# A minibinder for a Bacillales SH3b domain-containing protein

The target is an SH3b domain-containing protein from Bacillales, and the sequence used may represent just one domain.

Target sequence: MFKKVALSIASVAVAGTVLFAGQSVTEAKFYPVQKTGSGLDLRTTPTINGLRTESNIPDGTQLWLYCYVNGESYMGTKVWDYVDDNGYSGEVDYGYAPDYFIKTGSSKPVVGYCSF

Starting binder, 69 residues: QISEEFKEKLFAALPEDHELIKKLKEKGISKESIKEIKKEADKLLKSTEDEEEAQAILKMIRIMREALQ

The target site is rich in aromatic side chains. Its strands carry Trp64, Tyr66, Tyr82 and Tyr94 along with acidic Asp84, and its loops add Val92, Ser115 and Phe116. The binder meets this surface with helices 3 and 4.

All structures and binding effects described here are computed predictions, not measurements. Each design is made from and compared with the best so far, called the reference.

## Design 1: D42V/L58G

Binder Asp42 touches target Val92 and hydrogen-bonds to Tyr94, while binder Leu58 sits among target Tyr66, Tyr82, Tyr94 and Phe116. The variant is predicted to perform worse than the reference. It has no reliable pose. Valine cannot make the side-chain hydrogen bond, and glycine gives up both packing and helix stability, so either could be responsible.

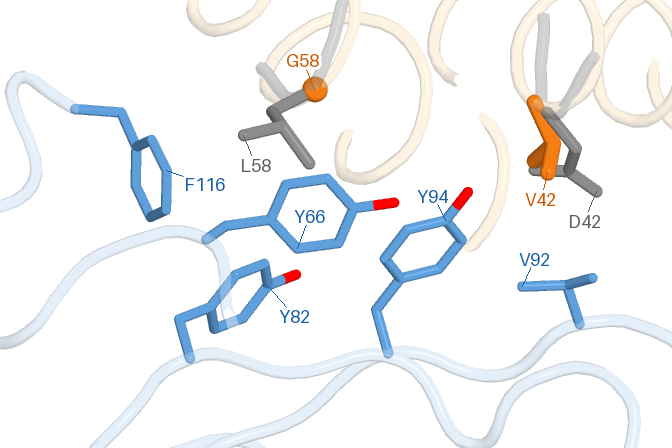
D42V/L58G overlaid on the reference pose near target Tyr66, Tyr82, Val92, Tyr94 and Phe116, with old side chains gray, new ones orange and target residues blue. Here and below, any dashes link polar atoms that lie close in one sampled model; only those that persist from model to model count as bonds in the text.

## Design 2: K46V/E49T

Binder Lys46 rests on target Trp64 and forms a salt bridge with Asp84; Glu49, in a binder loop, makes no lasting contact. Computed binding decreases. The binding geometry is uncertain, but losing the charge that pairs with target Asp84 is a plausible cause.

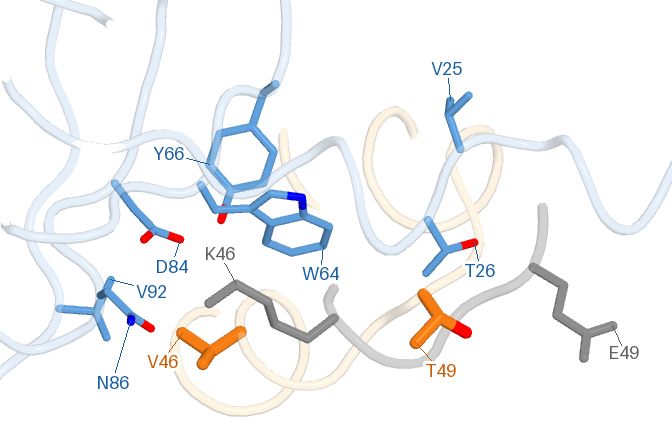
K46V/E49T with target residues including Trp64, Asp84 and Asn86.

## Design 3: K46R/I61L

Binder Lys46 engages target Trp64 and Asp84, and binder Ile61 leans on target Tyr94. Predicted binding is far stronger than that of the reference, and both mutations are carried forward.

Arg46 keeps lysine's partners, reaches target Phe30 and hydrogen-bonds to target Asn86. Its broad guanidinium group can lie against aromatic rings while donating several hydrogen bonds, which may explain the gain. Leu61 still touches target Tyr94 and, being better suited to a helix than isoleucine, may also contribute. Elsewhere, binder Gln55 gains packing against target Ser115, and binder Arg65 loses a hydrogen bond to the backbone of target Tyr94.

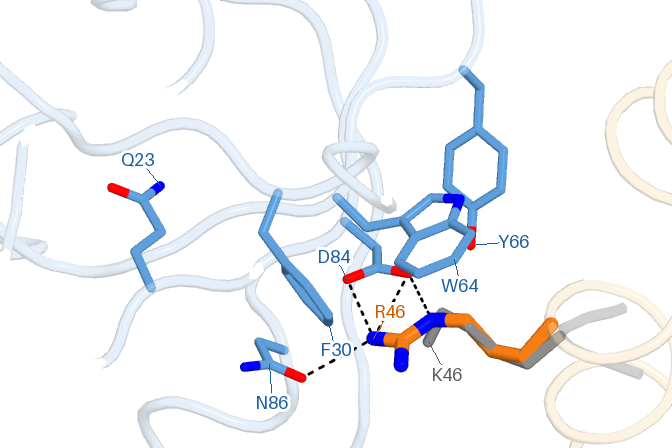
K46R with target Phe30, Trp64, Asp84 and Asn86.

## Design 4: D42I/R46W

Binder Asp42 contacts target Val92 and Tyr94, and binder Arg46 spans target Phe30, Trp64, Asp84 and Asn86. The predicted effect is strongly unfavorable. No dependable pose emerges. Neither replacement can reproduce the original polar interactions, and added hydrophobic surface apparently does not compensate.

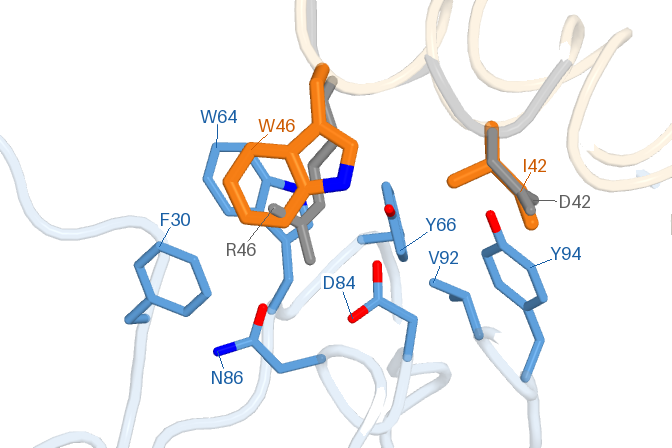
D42I/R46W overlaid on the reference pose near target Trp64, Asp84, Val92 and Tyr94.

## Design 5: D42I/R62L

Binder Asp42 hydrogen-bonds to target Tyr94, and binder Arg62 lies against target Tyr82 and Phe116. This variant is expected to perform worse than the reference.

Both new side chains retain their packing partners, but the hydrogen bond from position 42 disappears. The binder backbone gains hydrogen bonds to target Tyr82 and Tyr94, while binder Leu45 and Leu58 lose contact with target Tyr94 and binder Arg46 leaves target Phe30. The missing side-chain bond and disturbed packing may outweigh the gains.

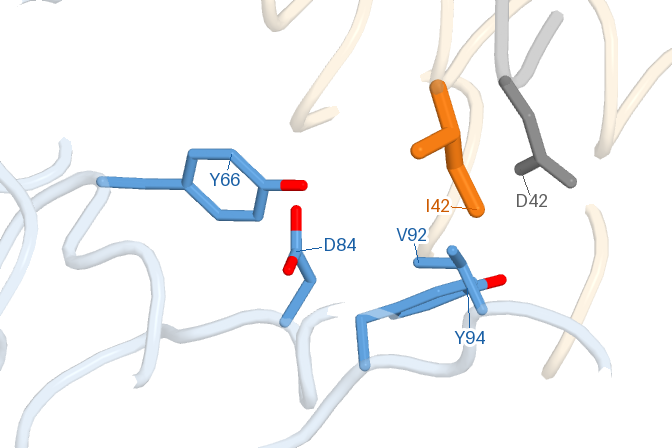
D42I with target Tyr66, Asp84, Val92 and Tyr94.

## Design 6: D42V/Q55L

Binder Asp42 hydrogen-bonds to target Tyr94, and binder Gln55 to both the backbone and side chain of target Ser115. Computed binding falls sharply. The binder cannot be placed with confidence, perhaps because the nonpolar replacements remove hydrogen bonds from both helices at once.

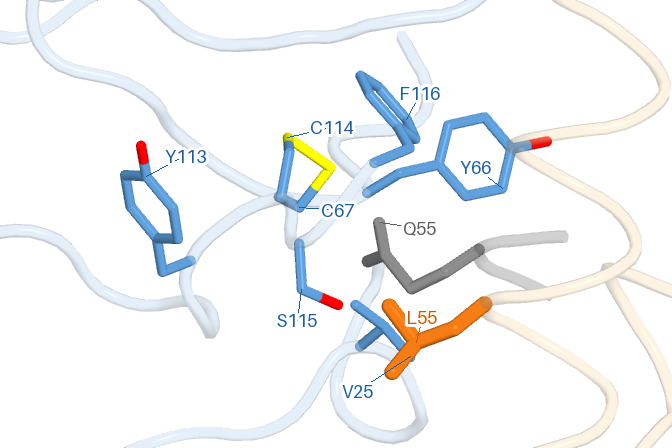
Q55L with target Cys114, Ser115 and Phe116.

## Design 7: L58Y/K59L

Binder Leu58 nestles among target Tyr66, Tyr82, Tyr94 and Phe116, and binder Lys59 also touches that phenylalanine. Modelled binding is much weaker than that of the reference. The pose is unresolved. Tyrosine may crowd the aromatic cluster, though losing the lysine could also matter.

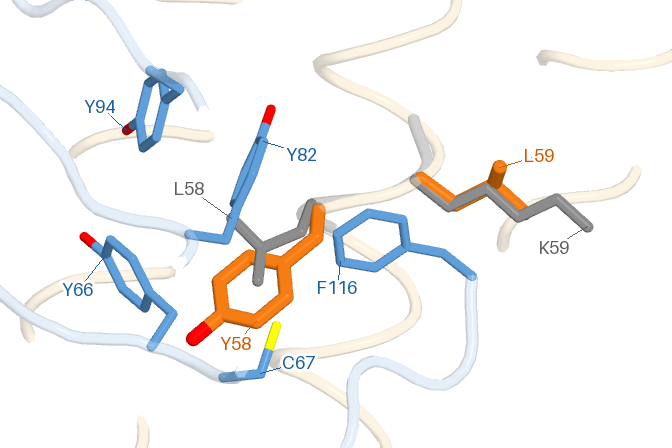
L58Y/K59L overlaid on the reference pose near target Tyr66, Tyr82, Tyr94 and Phe116.

## Design 8: L45Y/L61I

Binder Leu45 touches target Tyr66 and Tyr94, sharing the latter with binder Leu61. The computed effect is highly unfavorable. No trustworthy pose is available, but a ring at position 45 may be too bulky, and restoring Ile61 may undo part of the earlier gain.

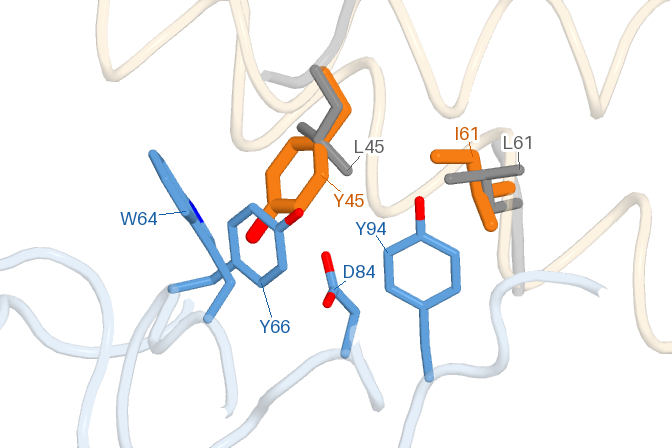
L45Y/L61I overlaid on the reference pose near target Trp64, Tyr66, Asp84 and Tyr94.

## Design 9: R46P/Q55H

Binder Arg46 pairs with target Asp84, and binder Gln55 hydrogen-bonds to target Ser115. The variant is predicted to perform far worse than the reference. Its placement is uncertain. Proline removes the charge and probably distorts helix 3, while histidine may not match glutamine's bonding geometry.

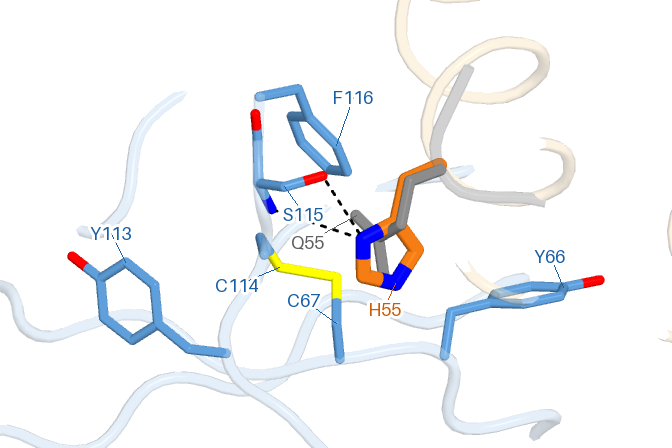
Q55H with target Cys67, Ser115 and Phe116.

## Design 10: L45F/L58W

Both binder leucines contact target Tyr66 and Tyr94, and Leu58 also reaches target Tyr82 and Phe116. Predicted binding drops steeply. No convincing complex results. Although aromatic rings often pair well, these larger side chains may hold the helices away from the target.

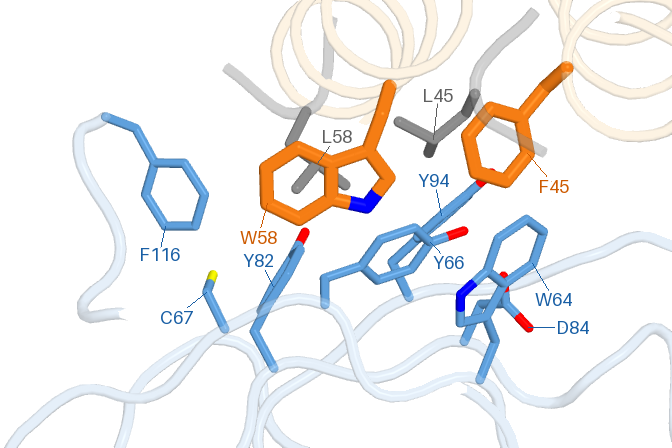
L45F/L58W with target Tyr66, Tyr82, Tyr94 and Phe116.

## Design 11: K38L/R46K

Binder Lys38 hydrogen-bonds to the backbone of target Val92, and binder Arg46 engages target Phe30, Trp64, Asp84 and Asn86. Binding is expected to be far weaker than that of the reference. The new contacts cannot be read reliably. Leucine lacks a side-chain donor, and Lys46 reached neither target Phe30 nor Asn86 in the starting design, so both changes may carry a cost.

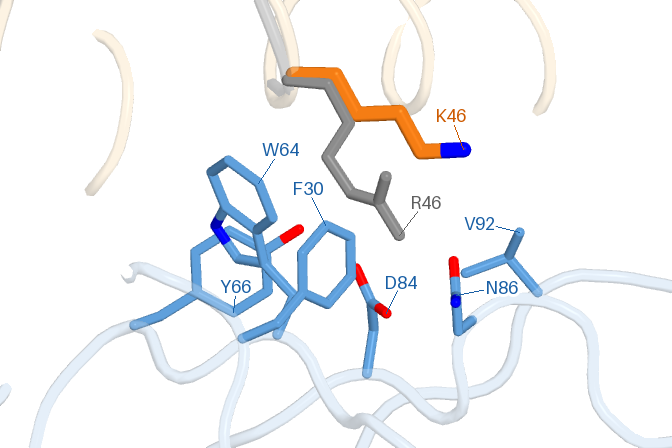
R46K overlaid on the reference pose near target Phe30, Trp64, Asp84 and Asn86.

## Design 12: R46M/Q55W

Binder Arg46 makes polar contacts with target Asp84 and Asn86, as binder Gln55 does with target Ser115. The modelled effect is very unfavorable. There is no well-defined pose. Methionine offers length without charge, and tryptophan probably cannot reproduce the glutamine's hydrogen bonds.

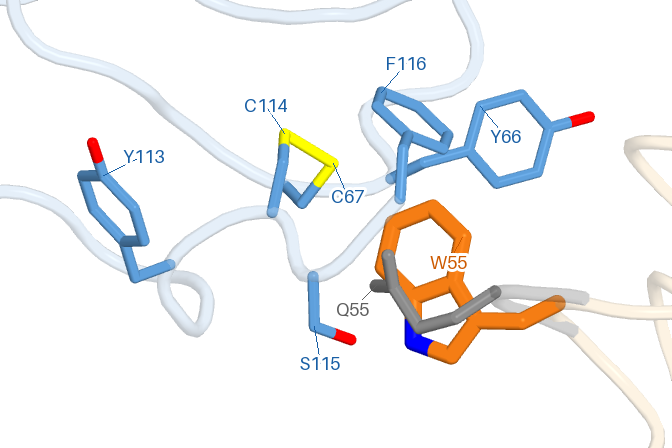
Q55W with target Tyr66, Ser115 and Phe116.

## Design 13: D17Q/L45V

Asp17 lies in a binder loop with no persistent target contact, while binder Leu45 touches target Tyr66 and Tyr94. The variant is predicted to perform far better and becomes the reference, adding both mutations to K46R/I61L.

Gln17 likewise makes no lasting contact, Val45 touches only target Tyr66, and binder Gln55 shifts its packing from target Ser115 to Phe116 while keeping its hydrogen bonds. These contacts do not readily explain so large a gain. The smaller valine might let the helices settle better, or removing the loop's negative charge might help indirectly.

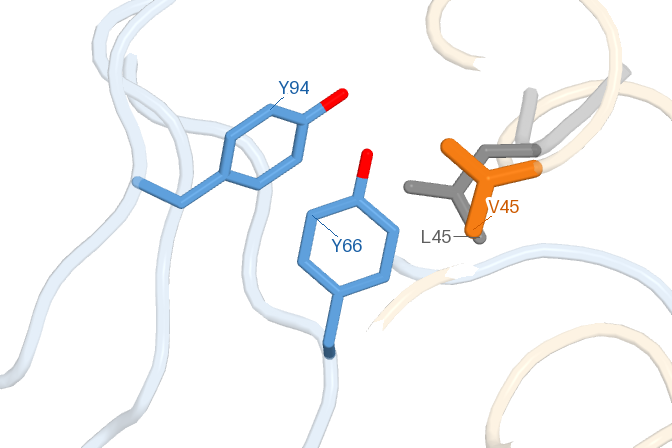
L45V near target Tyr66 and Tyr94, with the previous binder overlaid on the new pose.

## Design 14: E51P/L61I

Binder Glu51, early in helix 4, grazes target Tyr66, and binder Leu61 rests on target Tyr94. Computed binding decreases greatly. Pro51 has no stable contact, Ile61 still meets target Tyr94, and binder Gln55 gains contacts with target Tyr113 and Cys114. The contacts leave the loss unexplained; proline or the β-branched isoleucine may alter the helix.

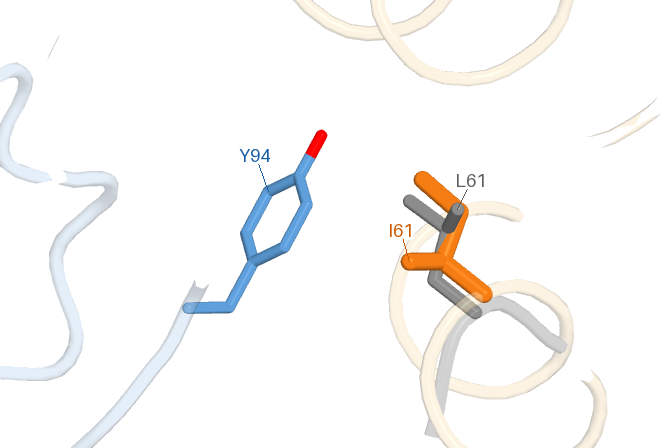
L61I with target Tyr94.

## Design 15: Q55M/R62H

Binder Gln55 hydrogen-bonds to target Ser115 and, like binder Arg62, touches target Phe116. Predicted binding is much weaker than that of the reference. Met55 lies against target Cys67 instead, and His62 only brushes target Tyr82. Releasing the target's C-terminal residues probably accounts for the decline.

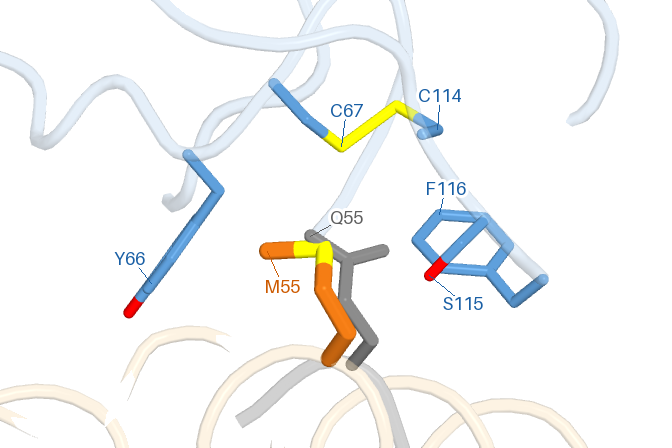
Q55M with target Cys67, Ser115 and Phe116.

## Design 16: D42S/Q55M

Binder Asp42 contacts target Val92 and Tyr94, and binder Gln55 holds target Ser115 and Phe116. The predicted effect is strongly unfavorable. Ser42 keeps a hydrogen bond to target Tyr94 but loses the packing, whereas Met55 touches target Cys67 and Phe116 but loses the hydrogen bonds. Each replacement does only part of the original job, which may explain the result.

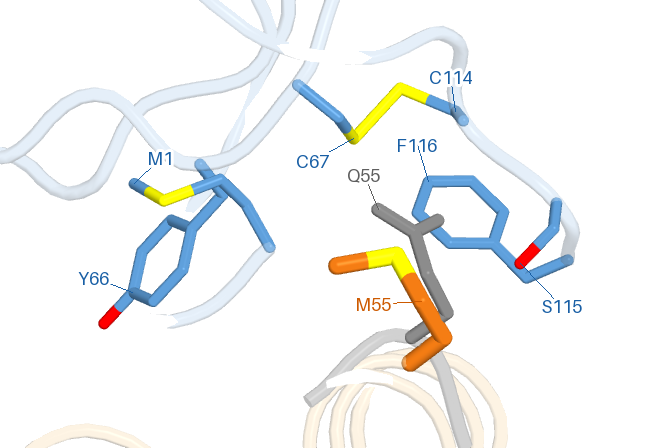
Q55M with target Tyr66, Cys67, Ser115 and Phe116.

## The resulting binder: D17Q/L45V/K46R/I61L

Design 13 is the best overall. Its interface is modelled with confidence, and it is predicted to bind far better than the starting design.

Final sequence: QISEEFKEKLFAALPEQHELIKKLKEKGISKESIKEIKKEADKLVRSTEDEEEAQAILKMLRIMREALQ

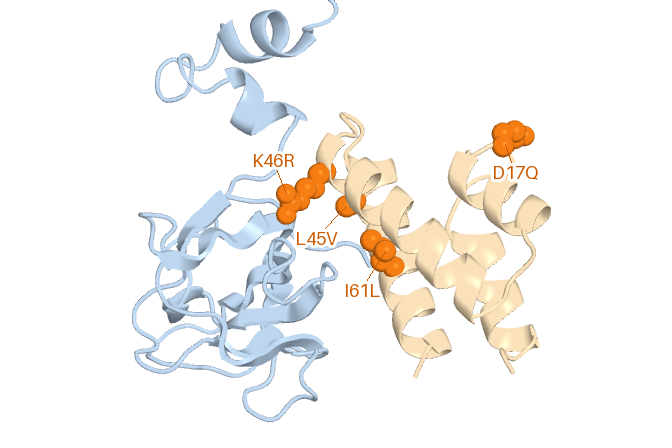
The final complex, with the target pale blue, the binder pale orange and the D17Q/L45V/K46R/I61L side chains as orange spheres.

## What this target wants from a binder

The predictions favor modest aliphatic side chains against the target's aromatic rings: valine at binder position 45 and leucine at 58 and 61. Around these, they favor polar residues that both pack and hydrogen-bond. Binder Arg46 serves target Phe30, Trp64, Asp84 and Asn86; binder Asp42 serves target Val92 and Tyr94; and binder Gln55 serves target Ser115 and Phe116. The binder's Lys38, Lys59, Arg62 and Arg65 complete the interface.

The predictions disfavor designs with aromatic rings at binder position 45 or 58, glycine at 58, a return to isoleucine at 61, or nonpolar replacements at 42, 46 and 55. Because every design changes two residues together, these preferences are inferences, best supported where different pairs point the same way.